Notebook on an antibody Fv against GDP-mannose 4,6-dehydratase

The most distinctive residue of this site is a lysine near the start of the target, a positive charge set on a strand among greasy neighbours. The target is GDP-mannose 4,6-dehydratase from a Chloroflexota bacterium, possibly a single domain of it. The binder is an antibody Fv, with one heavy-chain and one light-chain variable domain. Every structure and every binding outcome here was computed, and none was measured.

Target sequence: MTEKFLVTGGAGFTGSHLCEKLVHNGHHVVAIDDLSTGRLENIQHLRPLPNFQFVRETITNLQVLDHLTSEADIVVHR

Starting sequence, heavy chain then light chain: VH: DVQLQESGPSLVKPSQTLSLTCSVTGDSVSSFMWSWIRKFPGNRLEYMGYVSFLGLTEYNPSLKSRISITRDTSKNQYYLDLNSVTTEDTATYYCANDDKLYWGQGTLVTVSA VL: DIVLTQSPATLSVTPGNSVSLSCRASQSIDKYLHWYQQKSHESPRLLIKYASTLESGIPSRFRGRGRGTRFRLSINSVETEDFGMYFCQQAHEQLRTFGGGTKLEIK

Here is the predicted structure of the unmutated complex.
Amino acid sequence: MTEKFLVTGGAGFTGSHLCEKLVHNGHHVVAIDDLSTGRLENIQHLRPLPNFQFVRETITNLQVLDHLTSEADIVVHR
Amino acid sequence: DVQLQESGPSLVKPSQTLSLTCSVTGDSVSSFMWSWIRKFPGNRLEYMGYVSFLGLTEYNPSLKSRISITRDTSKNQYYLDLNSVTTEDTATYYCANDDKLYWGQGTLVTVSA
Amino acid sequence: DIVLTQSPATLSVTPGNSVSLSCRASQSIDKYLHWYQQKSHESPRLLIKYASTLESGIPSRFRGRGRGTRFRLSINSVETEDFGMYFCQQAHEQLRTFGGGTKLEIK
């Protein structure tokens, strides 16, 4: 079953590997990361895929985070 | 097969809001990225913005204060609202899927007094 | 912002000859570039995706190549139906951008 994931810290080391697995398994994934410690390089190969999207934003932006959380099936914090 | 069809007025007066609908069949607007693109007289293309599978939007900075892209997943449609239009907004407007790279047929919108 | 610069703006060719169109990115976009053809009064038609992958149904006389910042679309033995506009689009960023286009016209 296809799920919609929100992965915070998704451009970080562990977050990007999780995103890769979820995308590979056919899930829809949004990675949110402000790139303070995460690296865009870690997810660059995922960005053109139809089931992956990256949002450069801090999780302290509650308006954006609340919207994404309300739309996601599963939220994973990294 | 995915099909996208633009609909809306062909003539809009300056200062009004241009509103277009994209009707989608064959795929769900709750999946993938769905965009609006316009072609000006003179054959220049402009990517206006998108709405994605979690309802995220991102807009061309040149349009940010005037543009809104929304969707209705129950009707399988997504929409363009462009506020405060001028004659420079005269263009052919296309809806498109950015992941499967499908385009609608396009609709000419003329902004004239 | 990723700026795509297409050259030449206009390319005149006699049918049967081969041509090459250029698209240059202001920064690396790896292979994430698409090529479209657009004839008058038609929607853009996808030719090449991800720099070099020929779209199903597109004649093999079309070939894309490049990576990073420099990309080319080649048309071997141009046919009369090939005249029209050609656009590159970057898909490296979620907010896409287009090049200014190259008009391919009969010499």

Numbering runs sequentially along each chain. The lysine is target K4, with F5 and L6 beside it in sequence. Strand residues H28, V29 and V30 also belong to the site, as do F52 and Q53, the loop residues P48 to N51, and the helix residues H67, L68 and E71. It is a mixed surface, greasy in patches, with charges and exposed backbone between them. Each trial below was compared with the parent sequence, meaning the best design up to that point.

Trial 1 was heavy-chain L54F, in the second CDR loop. The model gave the starting design no settled placement on the target, so nothing can be said about what L54 touched. The substitution is predicted to be strongly beneficial, and F54 entered the parent sequence. In the new model F54 lay against target K4, V30, L68, E71 and A72, and its backbone hydrogen-bonded to H67. The likely reason is that a flat aromatic ring covers more of this greasy patch than leucine can.

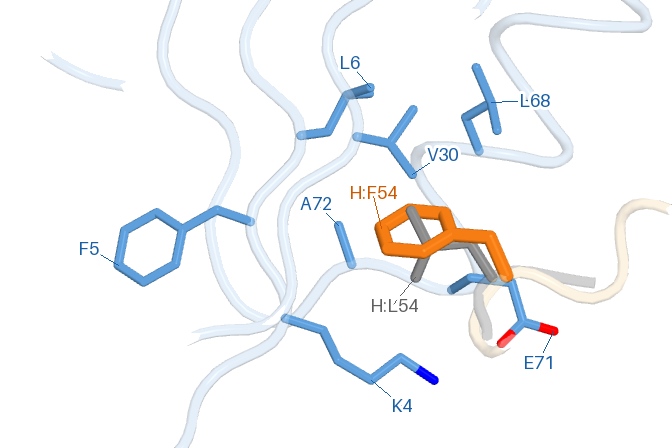
Close-up of heavy-chain L54F, with the old side chain in gray, the new one in orange, and target residues including K4, V30, L68 and E71 in blue. Here and below, any dashes link polar atoms that lie close in one sampled model; the text counts only contacts that most of the models share.

Trial 2 was heavy-chain F54W, at the same position. The phenylalanine touched K4, V30, L68, E71 and A72, with its backbone bonded to H67. The tryptophan is expected to make a weaker binder, so F54 stayed. This was despite added contacts with F5 and L6 and a side-chain hydrogen bond to the backbone of L68. Elsewhere, heavy-chain S30 lost its backbone hydrogen bond to K4 and heavy-chain F53 lost its packing on V29. Perhaps the larger ring fills its own spot at the expense of its neighbours.

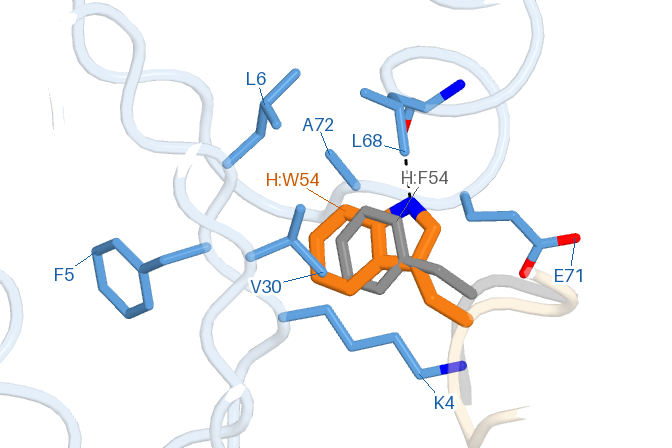
Close-up of heavy-chain F54W, with target residues including K4, F5, L6 and L68.

Trial 3 moved to the light chain with Y32V, in the first CDR loop. The tyrosine packed against target P48. The change is predicted to diminish binding greatly, and it was not kept. V32 had no steady contact with the target, and heavy-chain R71 no longer sat close to K4, a pairing of like charges. The simplest inference is that valine is too small to replace the ring over the proline.

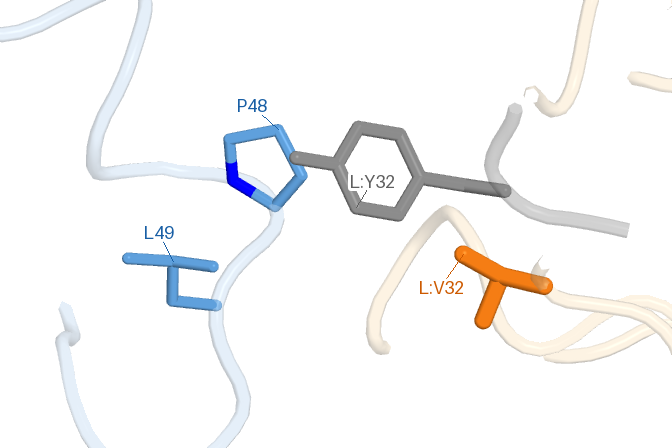
Close-up of light-chain Y32V, with target residues P48 and L49.

Trial 4 was light-chain Y32G, which removed the side chain that had rested on P48. It is predicted to be deleterious, though less severely than valine, and Y32 remained in the parent sequence. G32 made no steady contact, while heavy-chain F54 gained packing on L6. Losing the aromatic surface probably accounts for the decline, but the contacts do not show why valine fared worse than glycine.

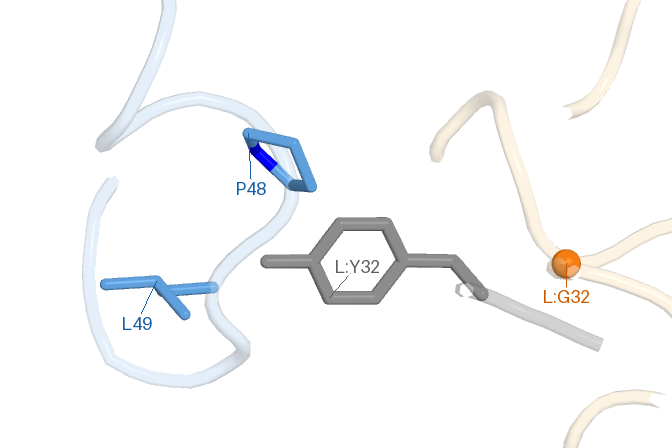
Close-up of light-chain Y32G, with target residues P48 and L49.

Trial 5 was heavy-chain F32H, in the first CDR loop, where the phenylalanine only grazed target H28. This substitution is predicted to boost binding, and H32 was carried forward alongside F54. The backbone of H32 now hydrogen-bonded to H28, and F54 also reached L6. A polar ring may simply suit this lightly covered spot better than a greasy one. The new bond comes from the backbone, so it does not show the histidine side chain itself at work.

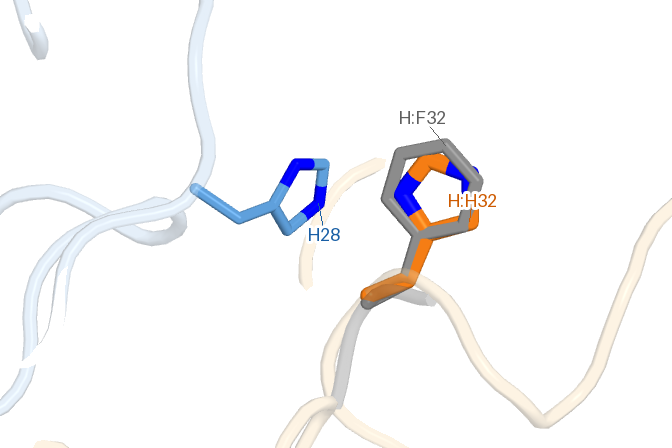
Close-up of heavy-chain F32H, with target residue H28.

Trial 6 was light-chain H92D, in the third CDR loop. The histidine sat loosely near R47 and P48. The aspartate is expected to be a weaker binder, and H92 was retained. D92 had the same loose contacts, with no salt bridge to R47 in the model. A negative charge near an arginine might have been expected to help, so the listed contacts leave this result unexplained.

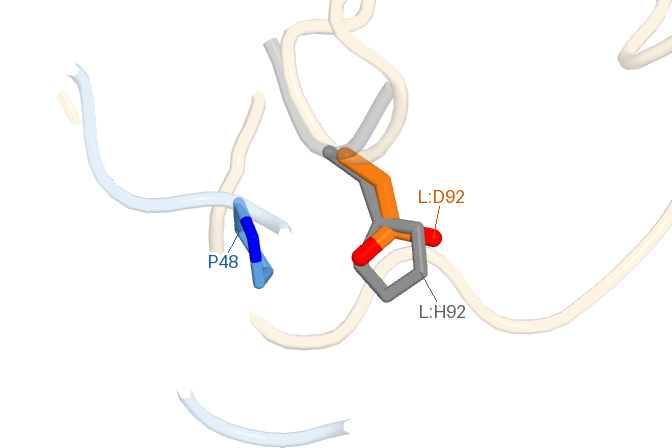
Close-up of light-chain H92D, with target residue P48.

Trial 7 returned to light-chain position 32 with Y32F, which takes away only the hydroxyl of the tyrosine that packed on P48. The substitution is predicted to be neutral, and the parent sequence did not change. F32 packed on both P48 and L49, and heavy-chain F54 added contact with F5. The ring seems to matter here more than the hydroxyl, in keeping with the losses seen for valine and glycine.

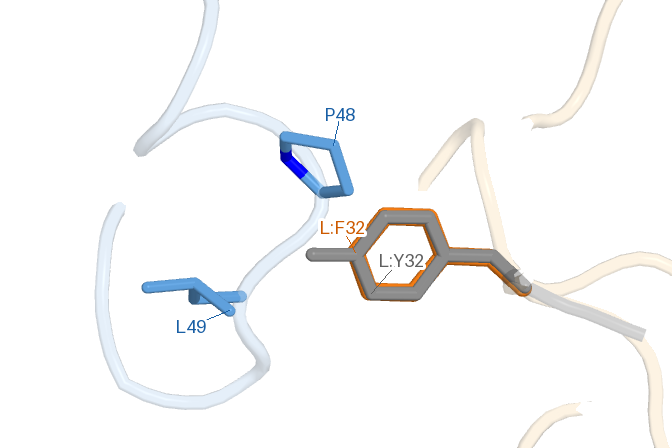
Close-up of light-chain Y32F, with target residues P48 and L49.

Trial 8 was light-chain Q94N, in the third CDR loop. The glutamine side chain hydrogen-bonded to the backbone of target F52. Shortening it is predicted to diminish binding, and Q94 was kept. N94 lay only loosely near R47, L49, F52 and Q53, without the hydrogen bond. Asparagine carries the same amide on a shorter stem, so lost reach is the probable cause.

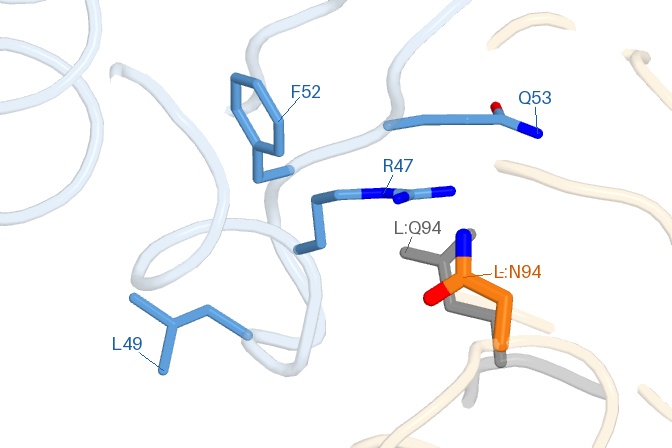
Close-up of light-chain Q94N, with target residues R47, L49, F52 and Q53.

Trial 9 was heavy-chain S31G, in the first CDR loop, where the serine made slight contact with H28. The glycine is predicted to be neutral, and S31 stayed in place. The contact with H28 was just as slight afterwards. The serine side chain was probably contributing little.

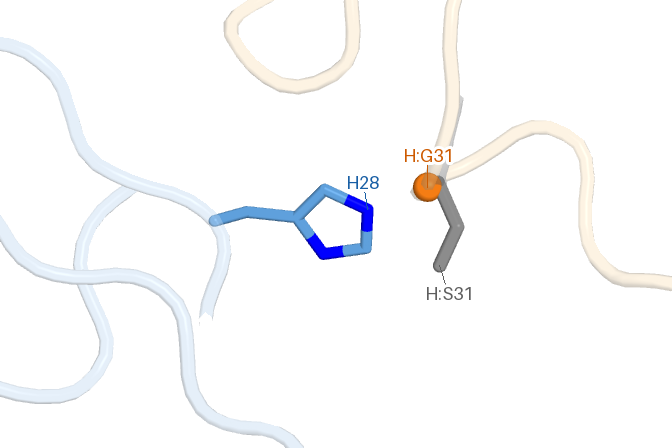
Close-up of heavy-chain S31G, with target residue H28.

Trial 10 was heavy-chain L56N, in the second CDR loop. The leucine packed on target Q53 and L68. The change is predicted to be strongly deleterious, and L56 was retained. N56 gained a hydrogen bond to Q53, light-chain E93 formed a salt bridge with R47, and light-chain Q94 packed on Q53 while its hydrogen bond moved from the backbone of F52 to that of F54. Against this, the packing on L68 disappeared, H32 lost its backbone bond to H28, and heavy-chain F54 let go of L6. New polar contacts apparently did not repay the loss of greasy ones.

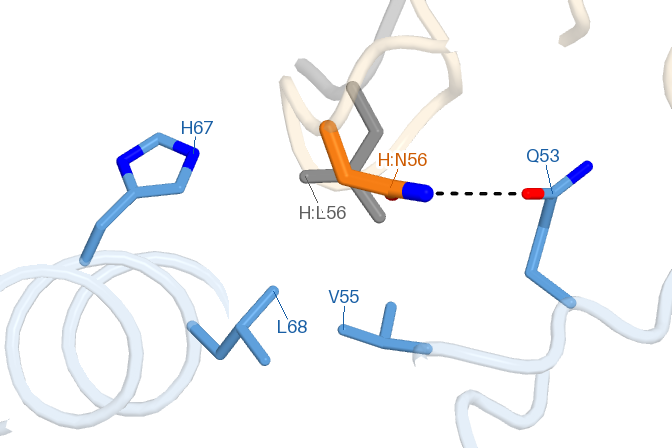
Close-up of heavy-chain L56N, with target residues Q53, V55, H67 and L68.

Trial 11 was heavy-chain G55L, between F54 and L56. The glycine came only lightly near target H67. The leucine is expected to be a much weaker binder, and G55 remained. This happened even though L55 packed on H67 and E71, its backbone hydrogen-bonded to H67, and light-chain Q94 gained packing on Q53. The contacts alone do not explain the drop; one possibility is that a bulky side chain is poorly tolerated at this point in the loop.

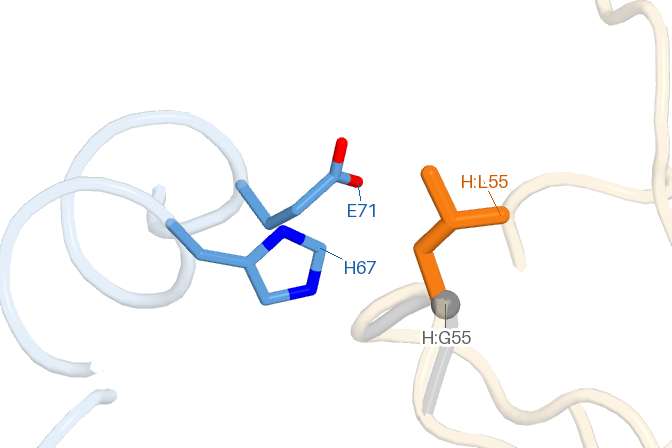
Close-up of heavy-chain G55L, with target residues H67 and E71.

Trial 12 was heavy-chain F53W, also in the second CDR loop. The phenylalanine packed on target H28, V29, N51, F52 and Q53, and its backbone hydrogen-bonded to K4. Binding is predicted to fall sharply with the tryptophan, which was not carried forward. W53 kept all of those contacts and added packing on V30 and a side-chain hydrogen bond to the backbone of P50. Light-chain Q94 also packed on Q53. Meanwhile H32 lost its backbone bond to H28 and F54 lost L6. The extra bulk may have disturbed these neighbours.

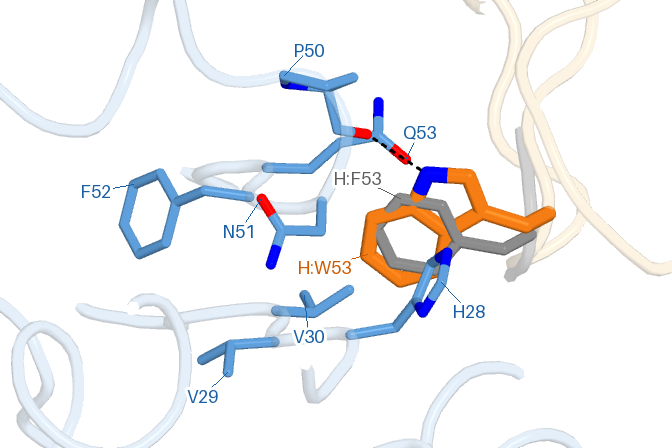
Close-up of heavy-chain F53W, with target residues including H28, V30, P50 and F52.

Trial 13 was light-chain H92Y, at the position where histidine lay loosely by R47 and P48. The tyrosine is predicted to be neutral, so H92 stayed. Y92 packed on P48, a closer contact that brought no predicted gain. An uncharged ring of either kind appears acceptable here.

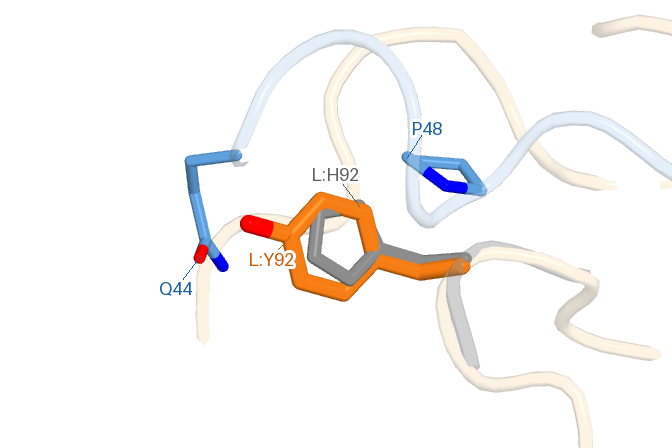
Close-up of light-chain H92Y, with target residues Q44 and P48.

Trial 14 was heavy-chain F54L, which put back the original residue, now with H32 present. F54 packed on K4, L6, V30, L68, E71 and A72, and its backbone bonded to H67. The reversal is predicted to be strongly deleterious, and F54 was kept. L54 still touched K4, V30, L68 and E71 and kept the bond to H67, but it lost L6 and A72, while heavy-chain F53 lost its backbone bond to K4. Light-chain Q94 gained packing on Q53. The smaller, non-aromatic side chain probably covers too little of the patch.

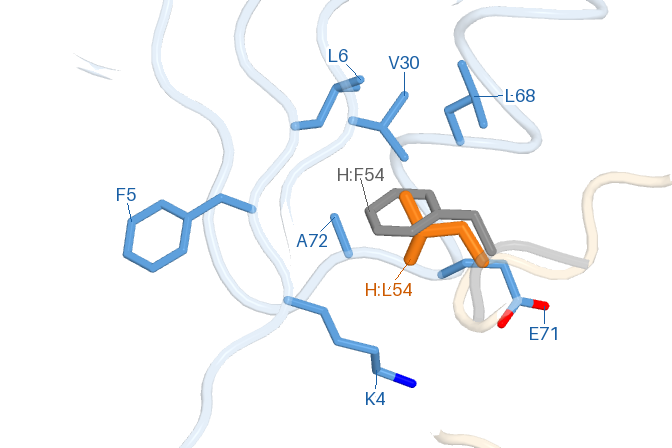
Close-up of heavy-chain F54L, with target residues including K4, L6, V30, L68 and A72.

Trial 15 was heavy-chain S31H, at the position where serine touched H28 only slightly. The histidine is expected to be a stronger binder, and H31 joined F54 and H32 in the parent sequence. H31 packed on both K4 and H28, and F54 added contact with F5. A larger, aromatic side chain offers surface that serine and glycine lack, which is the likely source of the gain.

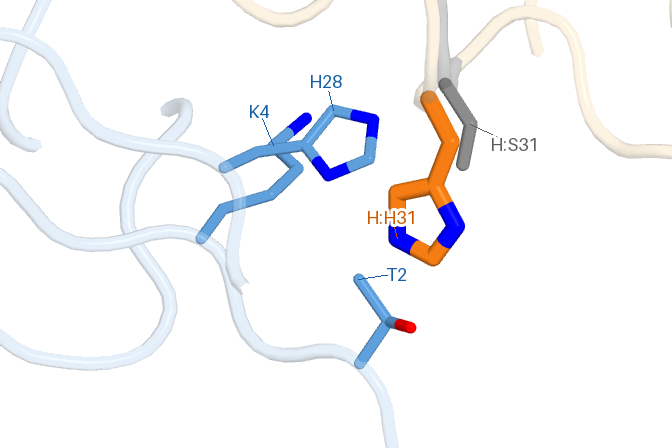
Close-up of heavy-chain S31H, with target residues T2, K4 and H28.

Trial 16 was light-chain Y32F again, now in the parent sequence carrying H31. Here the tyrosine already packed on P48 and L49. The outcome is once more predicted to be neutral, and Y32 was retained. F32 packed on the same two residues, which again suggests that the hydroxyl adds little.

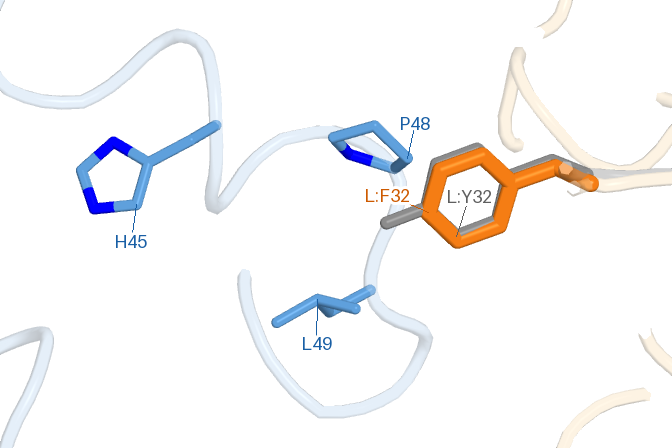
Close-up of light-chain Y32F in the later parent sequence, with target residues H45, P48 and L49.

The best design overall was therefore the one from trial 15, which carries heavy-chain S31H/F32H/L54F and an unchanged light chain. It is predicted to bind far better than the starting sequence, and its modelled interface is confident.

Final sequence, heavy chain then light chain: VH: DVQLQESGPSLVKPSQTLSLTCSVTGDSVSHHMWSWIRKFPGNRLEYMGYVSFFGLTEYNPSLKSRISITRDTSKNQYYLDLNSVTTEDTATYYCANDDKLYWGQGTLVTVSA VL: DIVLTQSPATLSVTPGNSVSLSCRASQSIDKYLHWYQQKSHESPRLLIKYASTLESGIPSRFRGRGRGTRFRLSINSVETEDFGMYFCQQAHEQLRTFGGGTKLEIK

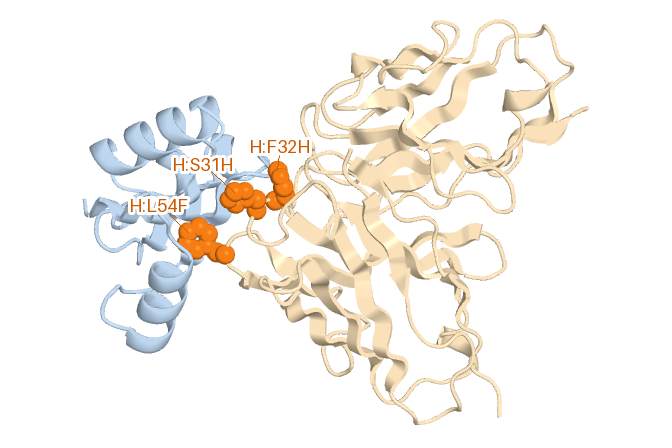
The whole final complex, with the target in pale blue, the binder in pale orange, and the side chains that differ from the start shown as orange spheres.

For this target, the predictions favor a binder centred on the heavy chain's second CDR loop. Position 54 wants phenylalanine over the patch formed by K4, F5, L6, V30, L68, E71 and A72; leucine is predicted to be much worse and tryptophan also worse. Position 53 wants phenylalanine too, against H28, V29 and the N51 to Q53 stretch, and not tryptophan. Position 56 favors greasy leucine on Q53 and L68 over polar asparagine, and position 55 favors glycine over leucine, though the reason is unclear.

In the heavy chain's first CDR loop, histidine is favored at 31, where it packs on K4 and H28, and at 32, where the visible bond to H28 comes from the backbone. On the light chain, position 32 needs an aromatic ring against P48 and L49, with tyrosine and phenylalanine about equal and valine and glycine poor. Position 94 needs the full length of glutamine to reach the target's backbone. Position 92 accepts histidine or tyrosine but not aspartate.

What to avoid is bulk added to a loop that already fits, and polar groups exchanged for greasy contact. Several losing substitutions gained contacts of their own while neighbours lost theirs, so a longer list of contacts at one residue is no promise of stronger predicted binding.